# Single mutations in a minibinder against a NimA-like flavoprotein

The target is a nitroimidazole reductase NimA-like FMN-containing flavoprotein of the pyridoxamine 5'-phosphate oxidase superfamily.

Target sequence: MYRNDGFRELSRQECLRRLSQADVGRVIFTRDALPAVLPVNFLLEPDGTVLLRTSASSEMVRAVDGAVVAFEGDAFDAAAHAGWSVVVTGLASVVTDSTDHDRLTRSGLRSWVAWPDEVFVRIEPELVTGRELPGGRSMCEVSVAP

Starting binder, 86 residues: SLAMVSKIFYGLQEVLEYRDEMTEAQMKEFFRKMLKLNNISVNDITKDDFSALRVKLKEFRGDLDYTDDDADKVMDLFIEYVEENR

Predicted structure:
Amino acid sequence: MYRNDGFRELSRQECLRRLSQADVGRVIFTRDALPAVLPVNFLLEPDGTVLLRTSASSEMVRAVDGAVVAFEGDAFDAAAHAGWSVVVTGLASVVTDSTDHDRLTRSGLRSWVAWPDEVFVRIEPELVTGRELPGGRSMCEVSVAP
Amino acid sequence: SLAMVSKIFYGLQEVLEYRDEMTEAQMKEFFRKMLKLNNISVNDITKDDFSALRVKLKEFRGDLDYTDDDADKVMDLFIEYVEENR
């Protein structure tokens, strides 16, 4: 159901389905008591976990490990007045298990930069919220579209 | 790759959520659009990927109410679509 401002709230699974269509999002975290935002490549796992690939020496890694953060993804078409945005909020942790690291290395998660000291960060999907503009289409609507 | 499988997984879950409102032809058209949107060639999808997807659909249902049989039917239709279009 759409709100009176024209946005529809998305269910958890609708949020994850939308988010899975994107390859870039933004991590929102606290650094020195201030909000920080960093665009990142990510992979969304079937359980809703957000995976990031970055450098072990990154200030973001130090700031987010063991902290609750937000991750935001979106897609908008301004001409069509359509789109969606999704926020995943949860505990971030650095992947330290070597078996897990090896699995994630083979995951196909891309990075904009080759990192000699690469590390993976997980964000648990403790809260998943999202909304879409009326031009967004459900599967039923997509089935009848050109 | 895990990235490809993940993207397909979420597409198949959408079909499963709306399974009672879609014909098989509509499901196949969704598969075509979903693969195109994600830049996935049918030739990149292996038998191992099909097996992984089947397991994941049964394991990671979230709040959805589909059964193992529902997942198998949609997987069988997806496999049929992929093989028809190789």
């Amino acid at each position: 159901m759409y709100r009176n401002d024209g946005f529809r709230e998305l269910s958890r699974q609708e949020c994850l389905r939308r988010l899975s269509q994107a390859d870039v999002g933004r991590v929102i975290f606290t650094r020195d008591a201030l909000p920080a935002v960093l665009p990142v490549n990510f992979l969304l796992e079937p359980d809703g976990t957000v995976l990031l690939r970055t450098s072990a020496s990154s200030e973001m890694v130090r700031a987010v490990d063991g902290a609750v953060v937000a991750f935001e993804g979106d897609a908008f078409d301004a001409a069509a007045h359509a789109g969606w945005s999704v926020v995943v909020t949860g505990l971030a942790s650095v992947v330290t298990d070597s078996t897990d690291h090896d699995r994630l290395t083979r995951s196909g998660l891309r990075s904009w930069v080759a990192w000699p000291d690469e590390v993976f960060v997980r964000i648990e999907p403790e809260l998943v919220t999202g909304r879409e503009l009326p031009g967004g289409r459900s599967m039923c609507e997509v089935s009848v579209a050109p | 790759s895990l990235a490809m499988v993940s993207k397909i997984f979420y597409g198949l879950q959408e079909v499963l959520e709306y399974r009672d409102e879609m014909t098989e032809a509509q499901m196949k058209e969704f598969f075509r659009k979903m693969l195109k949107l994600n830049n996935i060639s049918v030739n990149d999808i292996t038998k191992d990927d099909f097996s992984a997807l089947r397991v994941k659909l049964k394991e990671f249902r979230g709040d959805l109410d589909y059964t193992d049989d529902d997942a198998d039917k949609v997987m069988d239709l997806f496999i049929e679509y992929v093989e028809e279009n190789r």

The site includes a target helix bearing Gln13, Leu16, Arg17 and Ser20, a stretch from Leu43 to Asp47, a loop at Ser107 and Gly108, and a segment around Met139 and Cys140. The starting binder meets it mainly through helix 1. Structures and outcomes alike are computed rather than measured, so every statement about binding is a prediction drawn from a modeled interface.

Each candidate carries a binder mutation made in the working design, the best design up to that point.

## 1. Arg61Phe

Binder Arg61 lies in a loop and only grazes target Gln13. When the Arg61Phe variant is examined for binding, the predicted result is a loss relative to the working design. The candidate cannot be placed reliably on the target, and so faint an original contact does not explain the loss.

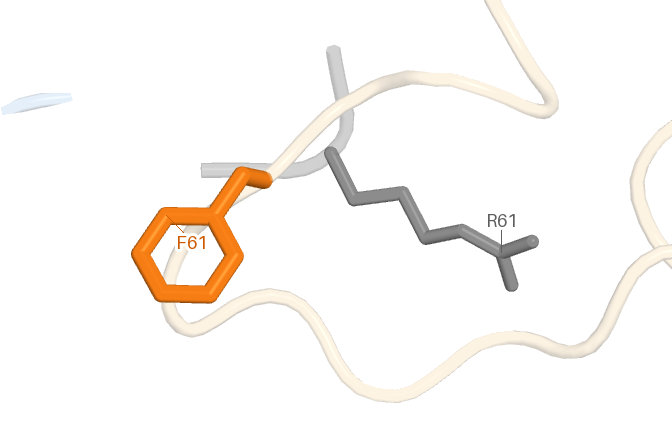
Arg61Phe is overlaid on the earlier pose, with the old side chain gray and the new one orange; target residues, blue in these close-ups, are too distant to be drawn here. The close-ups each come from a single predicted structure, whose polar contacts are dashed; the discussion ignores those that don't recur across predictions.

## 2. Glu14Lys

Binder Glu14, in helix 1, rests against target Arg17 and Met139 and hydrogen-bonds to the Met139 backbone. Relative to the working design, Glu14Lys makes the predicted interaction weaker. No dependable binding arrangement emerges, plausibly because the mutation puts a positive charge beside target Arg17.

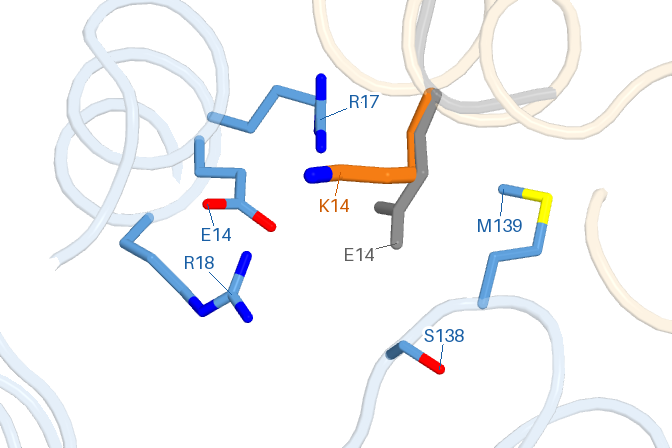
Glu14Lys is overlaid on the earlier pose, with target Glu14, Arg17, Arg18, Ser138 and Met139.

## 3. Met22Ser

Binder Met22 is a loop residue with no consistent target contact. Judged against the working design, Met22Ser confers essentially no change in predicted binding. The small, polar serine just brushes target Val144, suggesting that neither side chain contributes much in this setting. Met22 is retained.

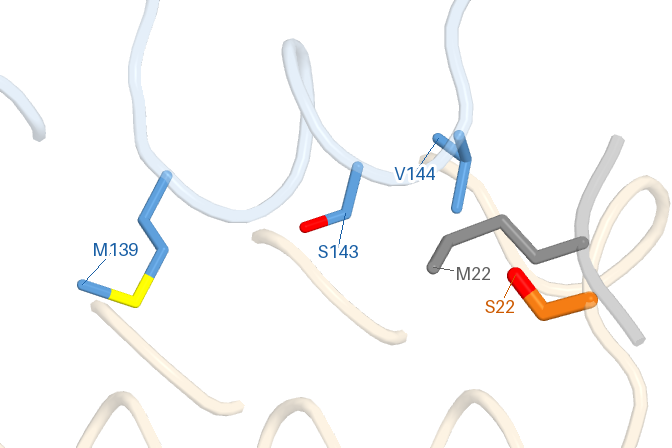
Met22Ser is shown with target Met139, Ser143 and Val144.

## 4. Gln26Glu

Binder Gln26, in helix 2, lies against target Ser143. Gln26Glu pushes predicted binding neither up nor down to any real extent. The glutamate finds no lasting partner, so the Ser143 contact appears dispensable. The mutation is not carried forward.

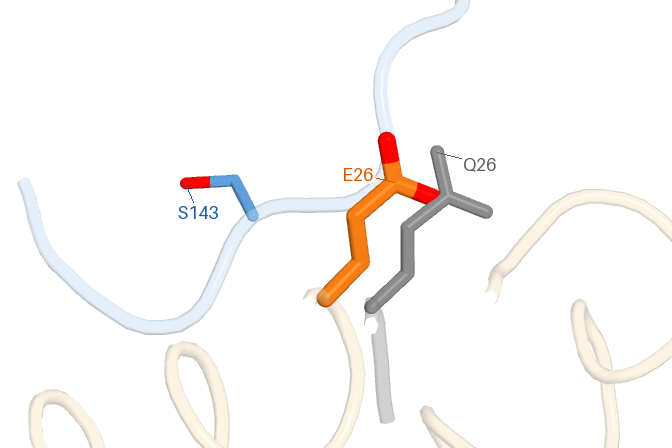
Gln26Glu is shown with target Ser143.

## 5. Glu17Arg

Binder Glu17, in helix 1, forms a salt bridge with target Arg17. Glu17Arg leaves the binder's modeled hold looser than that of the working design. The candidate's placement is uncertain, but the likely cause is that an attractive charge pair becomes two mutually repelling arginines.

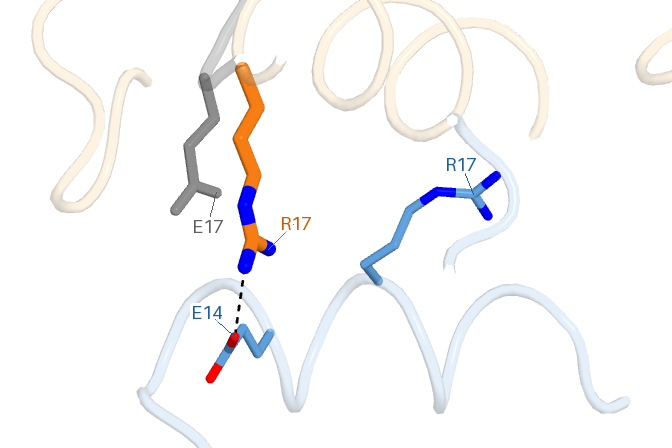
Glu17Arg is shown with target Glu14 and Arg17.

## 6. Gln13Asp

Binder Gln13, in helix 1, hydrogen-bonds to the target's own Gln13. Binding is examined for the Gln13Asp variant, and the predicted result is a large gain over the working design.

The aspartate keeps that hydrogen bond and adds a salt bridge to target Arg17, against which binder Glu17 now also packs. Binder Leu2 loses contact with target Leu43, as does binder Leu64 with target Gln13. Two carboxylates one helical turn apart now engage the same arginine, which probably outweighs those losses. This candidate becomes the working design.

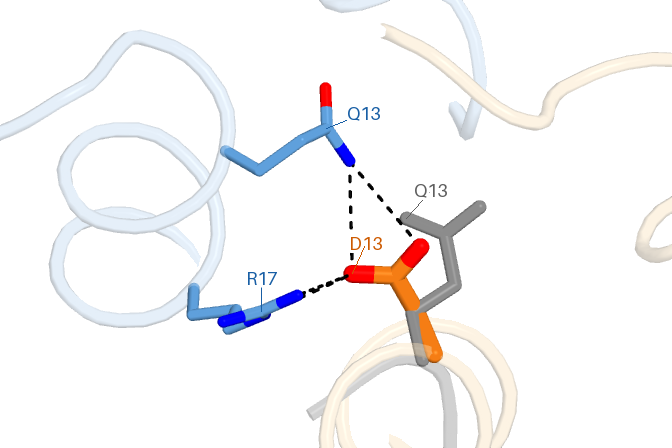
Gln13Asp is shown with target Gln13 and Arg17.

## 7. Glu14Lys alongside Asp13

In the new working design, binder Glu14 sits against target Arg17 and Cys140 and hydrogen-bonds to target Ser138. Relative to this design, Glu14Lys makes the predicted interaction much weaker. The binder adopts a different pose, in which the lysine forms a salt bridge with target Glu45. A positive charge seems unsuited to the original location, and the new ion pair does not compensate.

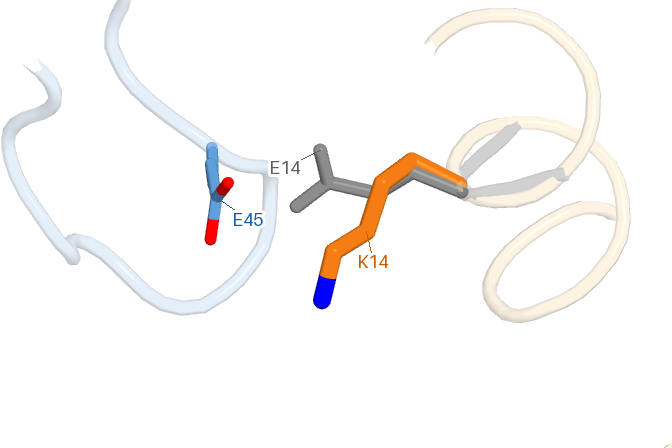
Glu14Lys is shown with target Glu45, the earlier binder overlaid on the candidate's pose.

## 8. Glu14Gln

Glu14Gln preserves the shape of the binder side chain beside target Arg17, Ser138 and Cys140 while neutralizing it. Judged against the working design, it confers greatly diminished predicted binding.

The glutamine retains only the Arg17 contact. Binder Tyr18 and Met22 both leave target Cys140, and binder Phe30 moves from target Met139 to Val142. Since size barely changes, the carboxylate itself appears to matter.

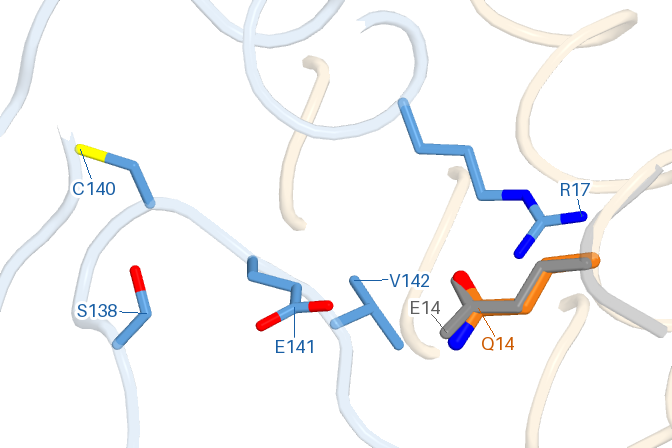
Glu14Gln is shown with target Arg17, Ser138, Cys140, Glu141 and Val142.

## 9. Ser6Lys

Binder Ser6, in helix 1, hydrogen-bonds to the backbone of target Leu44. Ser6Lys pushes predicted binding sharply downward. The model yields no trustworthy arrangement of the complex. A serine that reaches the target backbone implies a close approach, which probably leaves too little room for a long, charged side chain.

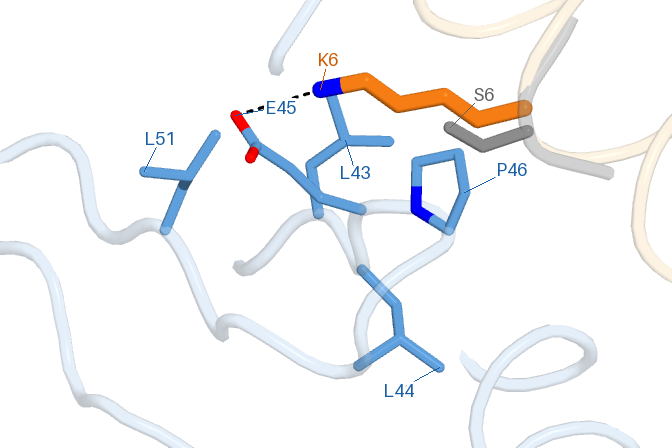
Ser6Lys is shown with target Leu43, Leu44, Glu45, Pro46 and Leu51.

## 10. Glu14Val

Glu14Val puts a short, branched hydrophobic residue where the binder's glutamate meets target Arg17, Ser138 and Cys140. It leaves the modeled hold far looser than that of the working design.

Valine still touches target Arg17, but its side chain cannot hydrogen-bond. Binder Glu17 stops packing against that arginine, and binder Tyr18 and Met22 again lose target Cys140. Together, the lysine, glutamine and valine results suggest that position 14 needs a negative charge.

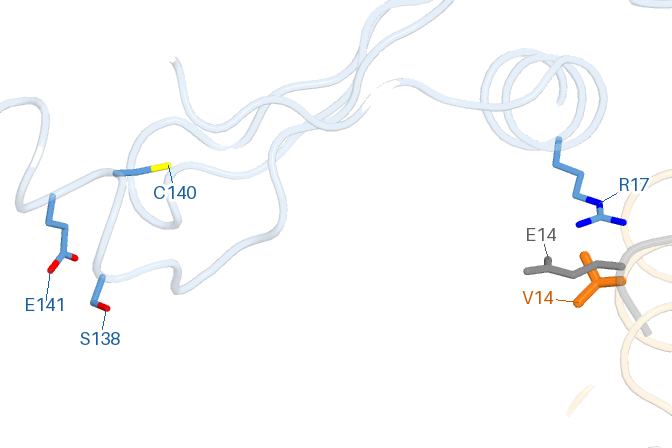
Glu14Val is shown with target Arg17, Ser138, Cys140 and Glu141.

## 11. Glu17Ile

Binder Glu17 lies along target Arg17 and pairs with its charge. Examining the Glu17Ile variant for binding gives a large predicted loss relative to the working design. Its position on the target is unresolved. Isoleucine offers nonpolar surface, which presumably cannot substitute for the salt bridge.

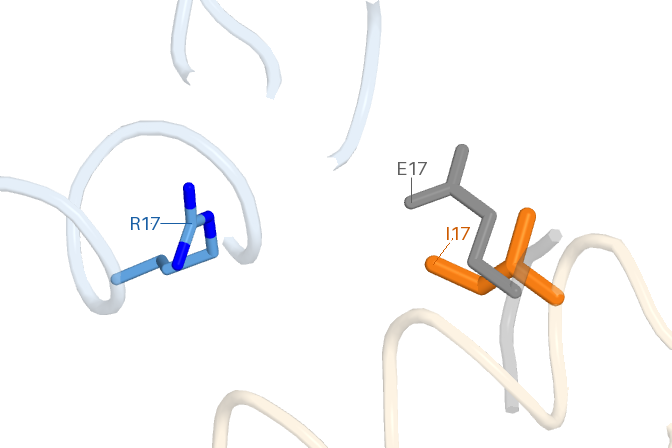
Glu17Ile is shown with target Arg17.

## 12. Glu17Tyr

Glu17Tyr replaces the same binder glutamate, the partner of target Arg17, with an aromatic residue. Relative to the working design, it makes the computed interaction much weaker. The tyrosine scarcely reaches the arginine, although binder Leu2 regains target Leu43. Aromatic rings can stack on arginine, but all three substitutions at this position point to a need for the ion pair.

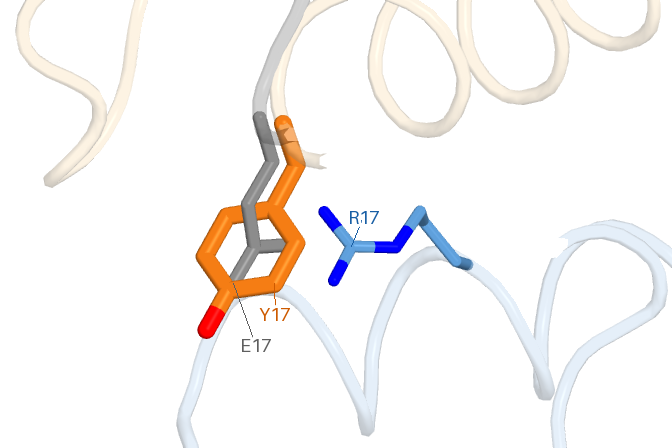
Glu17Tyr is shown with target Arg17.

## 13. Asp13Asn

Binder Asp13 hydrogen-bonds to target Gln13 and forms a salt bridge with target Arg17. Judged against the working design, Asp13Asn confers greatly diminished predicted binding. No reliable pose is available for reading new contacts. Asparagine matches aspartate in size but is neutral like the original glutamine, so the advantage of Asp13 probably comes from charge and not from shortening alone.

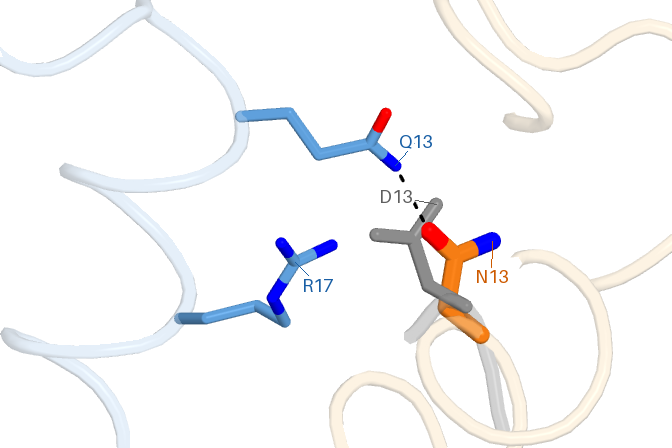
Asp13Asn is shown with target Gln13 and Arg17.

## 14. Val15Trp

Binder Val15, in helix 1, makes marginal contact with target Cys140. Val15Trp pushes predicted binding downward. The tryptophan has no persistent contact with the target. Its bulk may disturb the binder's own packing, but the interface contacts do not establish a cause.

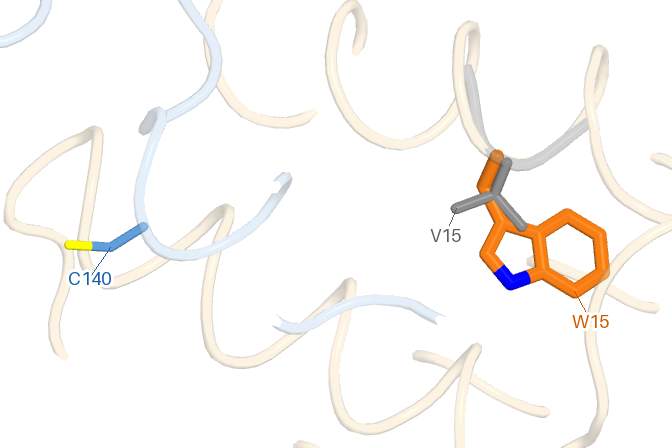
Val15Trp is shown with target Cys140.

## 15. Leu37Trp

Binder Leu37, in helix 2, rests on target Gln21 and Met139. Leu37Trp leaves the modeled hold about as it is in the working design. The tryptophan keeps only the Met139 contact, suggesting a position that accommodates extra bulk without profiting from it. Leu37 is retained.

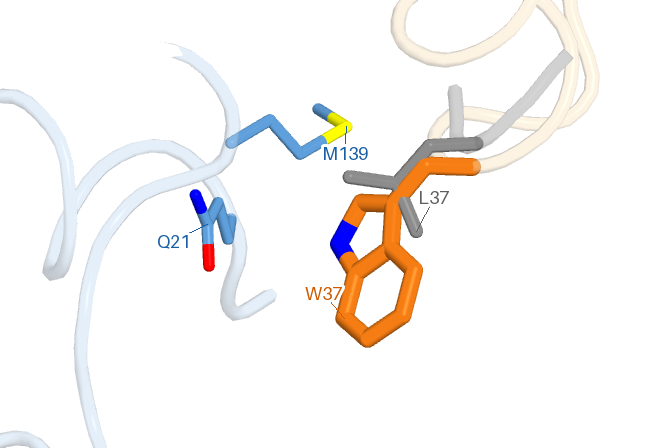
Leu37Trp is shown with target Gln21 and Met139.

## 16. Lys56Tyr

Binder Lys56, in helix 3, lies against target Pro46. When binding is examined for the Lys56Tyr variant, the predicted result is a large gain over the working design.

The tyrosine also contacts Pro46. Elsewhere, binder Leu2 picks up target Leu43 and Glu45, and binder Leu64 returns to target Gln13. A flat aromatic ring probably complements proline better than a flexible lysine does, and the added contacts suggest that the binder seats more closely. This candidate, carrying Asp13 and Tyr56, becomes the working design.

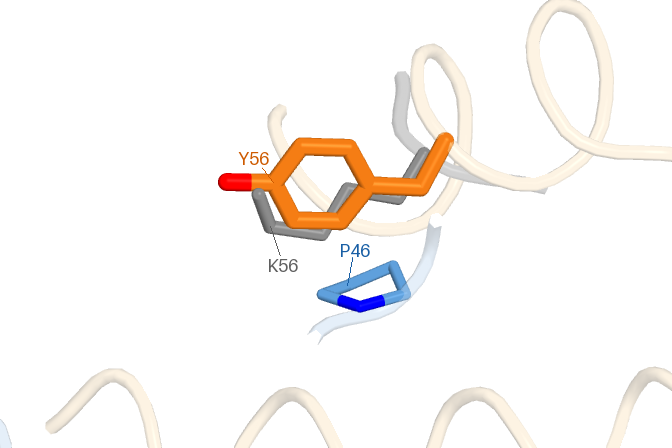
Lys56Tyr is shown with target Pro46.

## 17. Leu37Asn

Binder Leu37 now touches only target Met139. Leu37Asn moves predicted binding in neither direction appreciably. The polar asparagine has no stable target contact. Binder Ser6 gains target Pro46, while binder Glu14 loses its hydrogen bonds to target Ser138 and the Cys140 backbone, along with its packing against Cys140.

Position 37 thus appears permissive, and the charge of binder Glu14 may matter more than those particular contacts. The mutation is not kept.

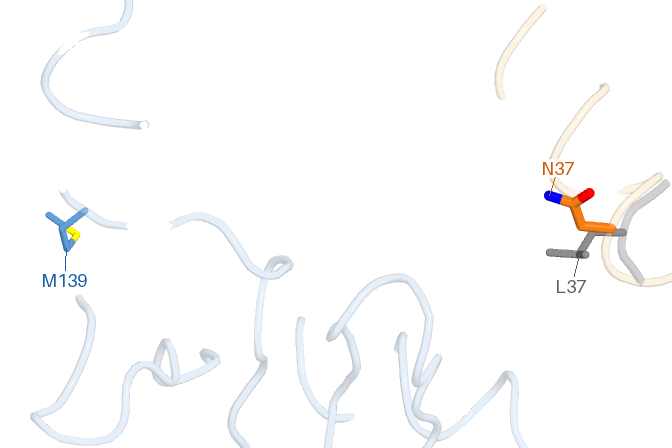
Leu37Asn is shown with target Met139.

## 18. Leu2Pro

Binder Leu2, at the start of helix 1, contacts target Leu43, Glu45 and Ser107 and shares a main-chain hydrogen bond with Ser107. Judged against the working design, Leu2Pro confers diminished predicted binding.

Proline keeps only the packing against Ser107, and binder Glu14 loses its hydrogen bond to the target Cys140 backbone. Proline's shorter reach and its constrained backbone, which lacks an amide hydrogen, could both contribute.

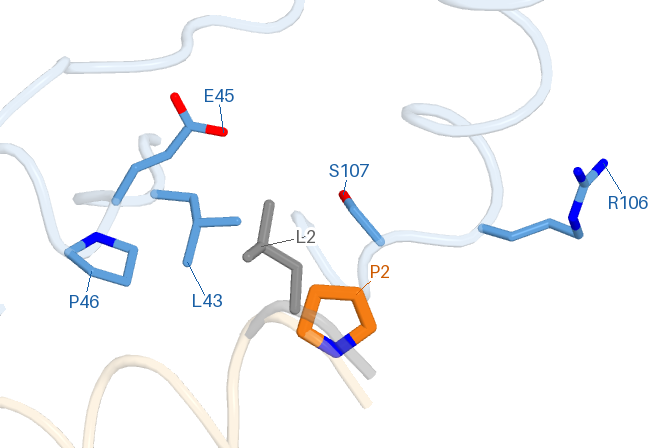
Leu2Pro is shown with target Leu43, Glu45, Pro46, Arg106 and Ser107.

## 19. Phe60Arg

Binder Phe60, in a loop, rests against target Pro46 and Asp47. Phe60Arg pushes predicted binding downward. The arginine gives up both contacts and hydrogen-bonds to target Gln13, while binder Ser6 gains contact with target Pro46. These additions apparently do not make up for the loss of aromatic packing on the proline.

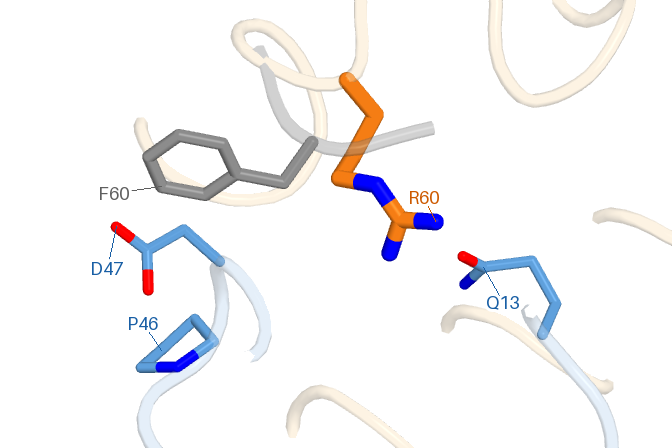
Phe60Arg is shown with target Gln13, Pro46 and Asp47.

## The resulting design

The best design overall carries Gln13Asp and Lys56Tyr. It is predicted to bind far better than the starting binder, and its interface is modeled with confidence.

Final sequence: SLAMVSKIFYGLDEVLEYRDEMTEAQMKEFFRKMLKLNNISVNDITKDDFSALRVYLKEFRGDLDYTDDDADKVMDLFIEYVEENR

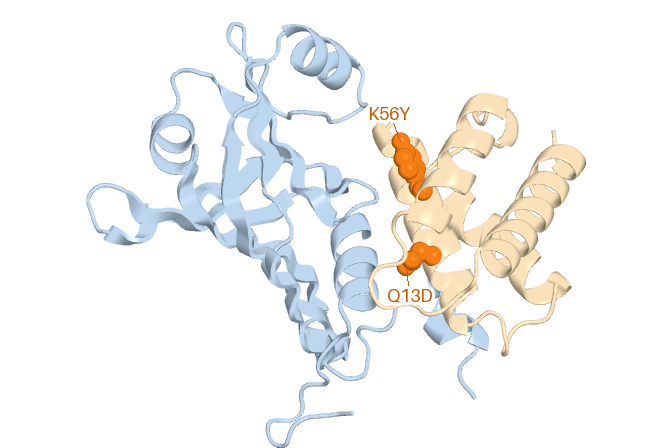
The whole complex is shown with the target pale blue, the binder pale orange, and binder Asp13 and Tyr56 as orange spheres.

## What the predictions favor

The predictions favor an acidic face on binder helix 1, with Asp13, Glu14 and Glu17 gathered around target Arg17. They also favor aromatic side chains against target Pro46, supplied by binder Tyr56 and Phe60. Binder Phe9 and Tyr10 meet the same proline, and Tyr10 hydrogen-bonds to the nearby target backbone, although neither is tested by mutation.

Near the binder's N-terminus, the models prefer Leu2 to proline, probably for its reach and backbone hydrogen bond, and a small, polar Ser6 against the backbone of target Leu44. Binder positions 22, 26 and 37 tolerate the substitutions tried, without predicted benefit.

On these predictions, the changes most to be avoided are neutral or positive side chains in the acidic cluster, even similarly shaped amides, and lysine at binder position 6. Smaller predicted penalties follow proline at position 2, tryptophan at 15, arginine at 60 and phenylalanine at 61.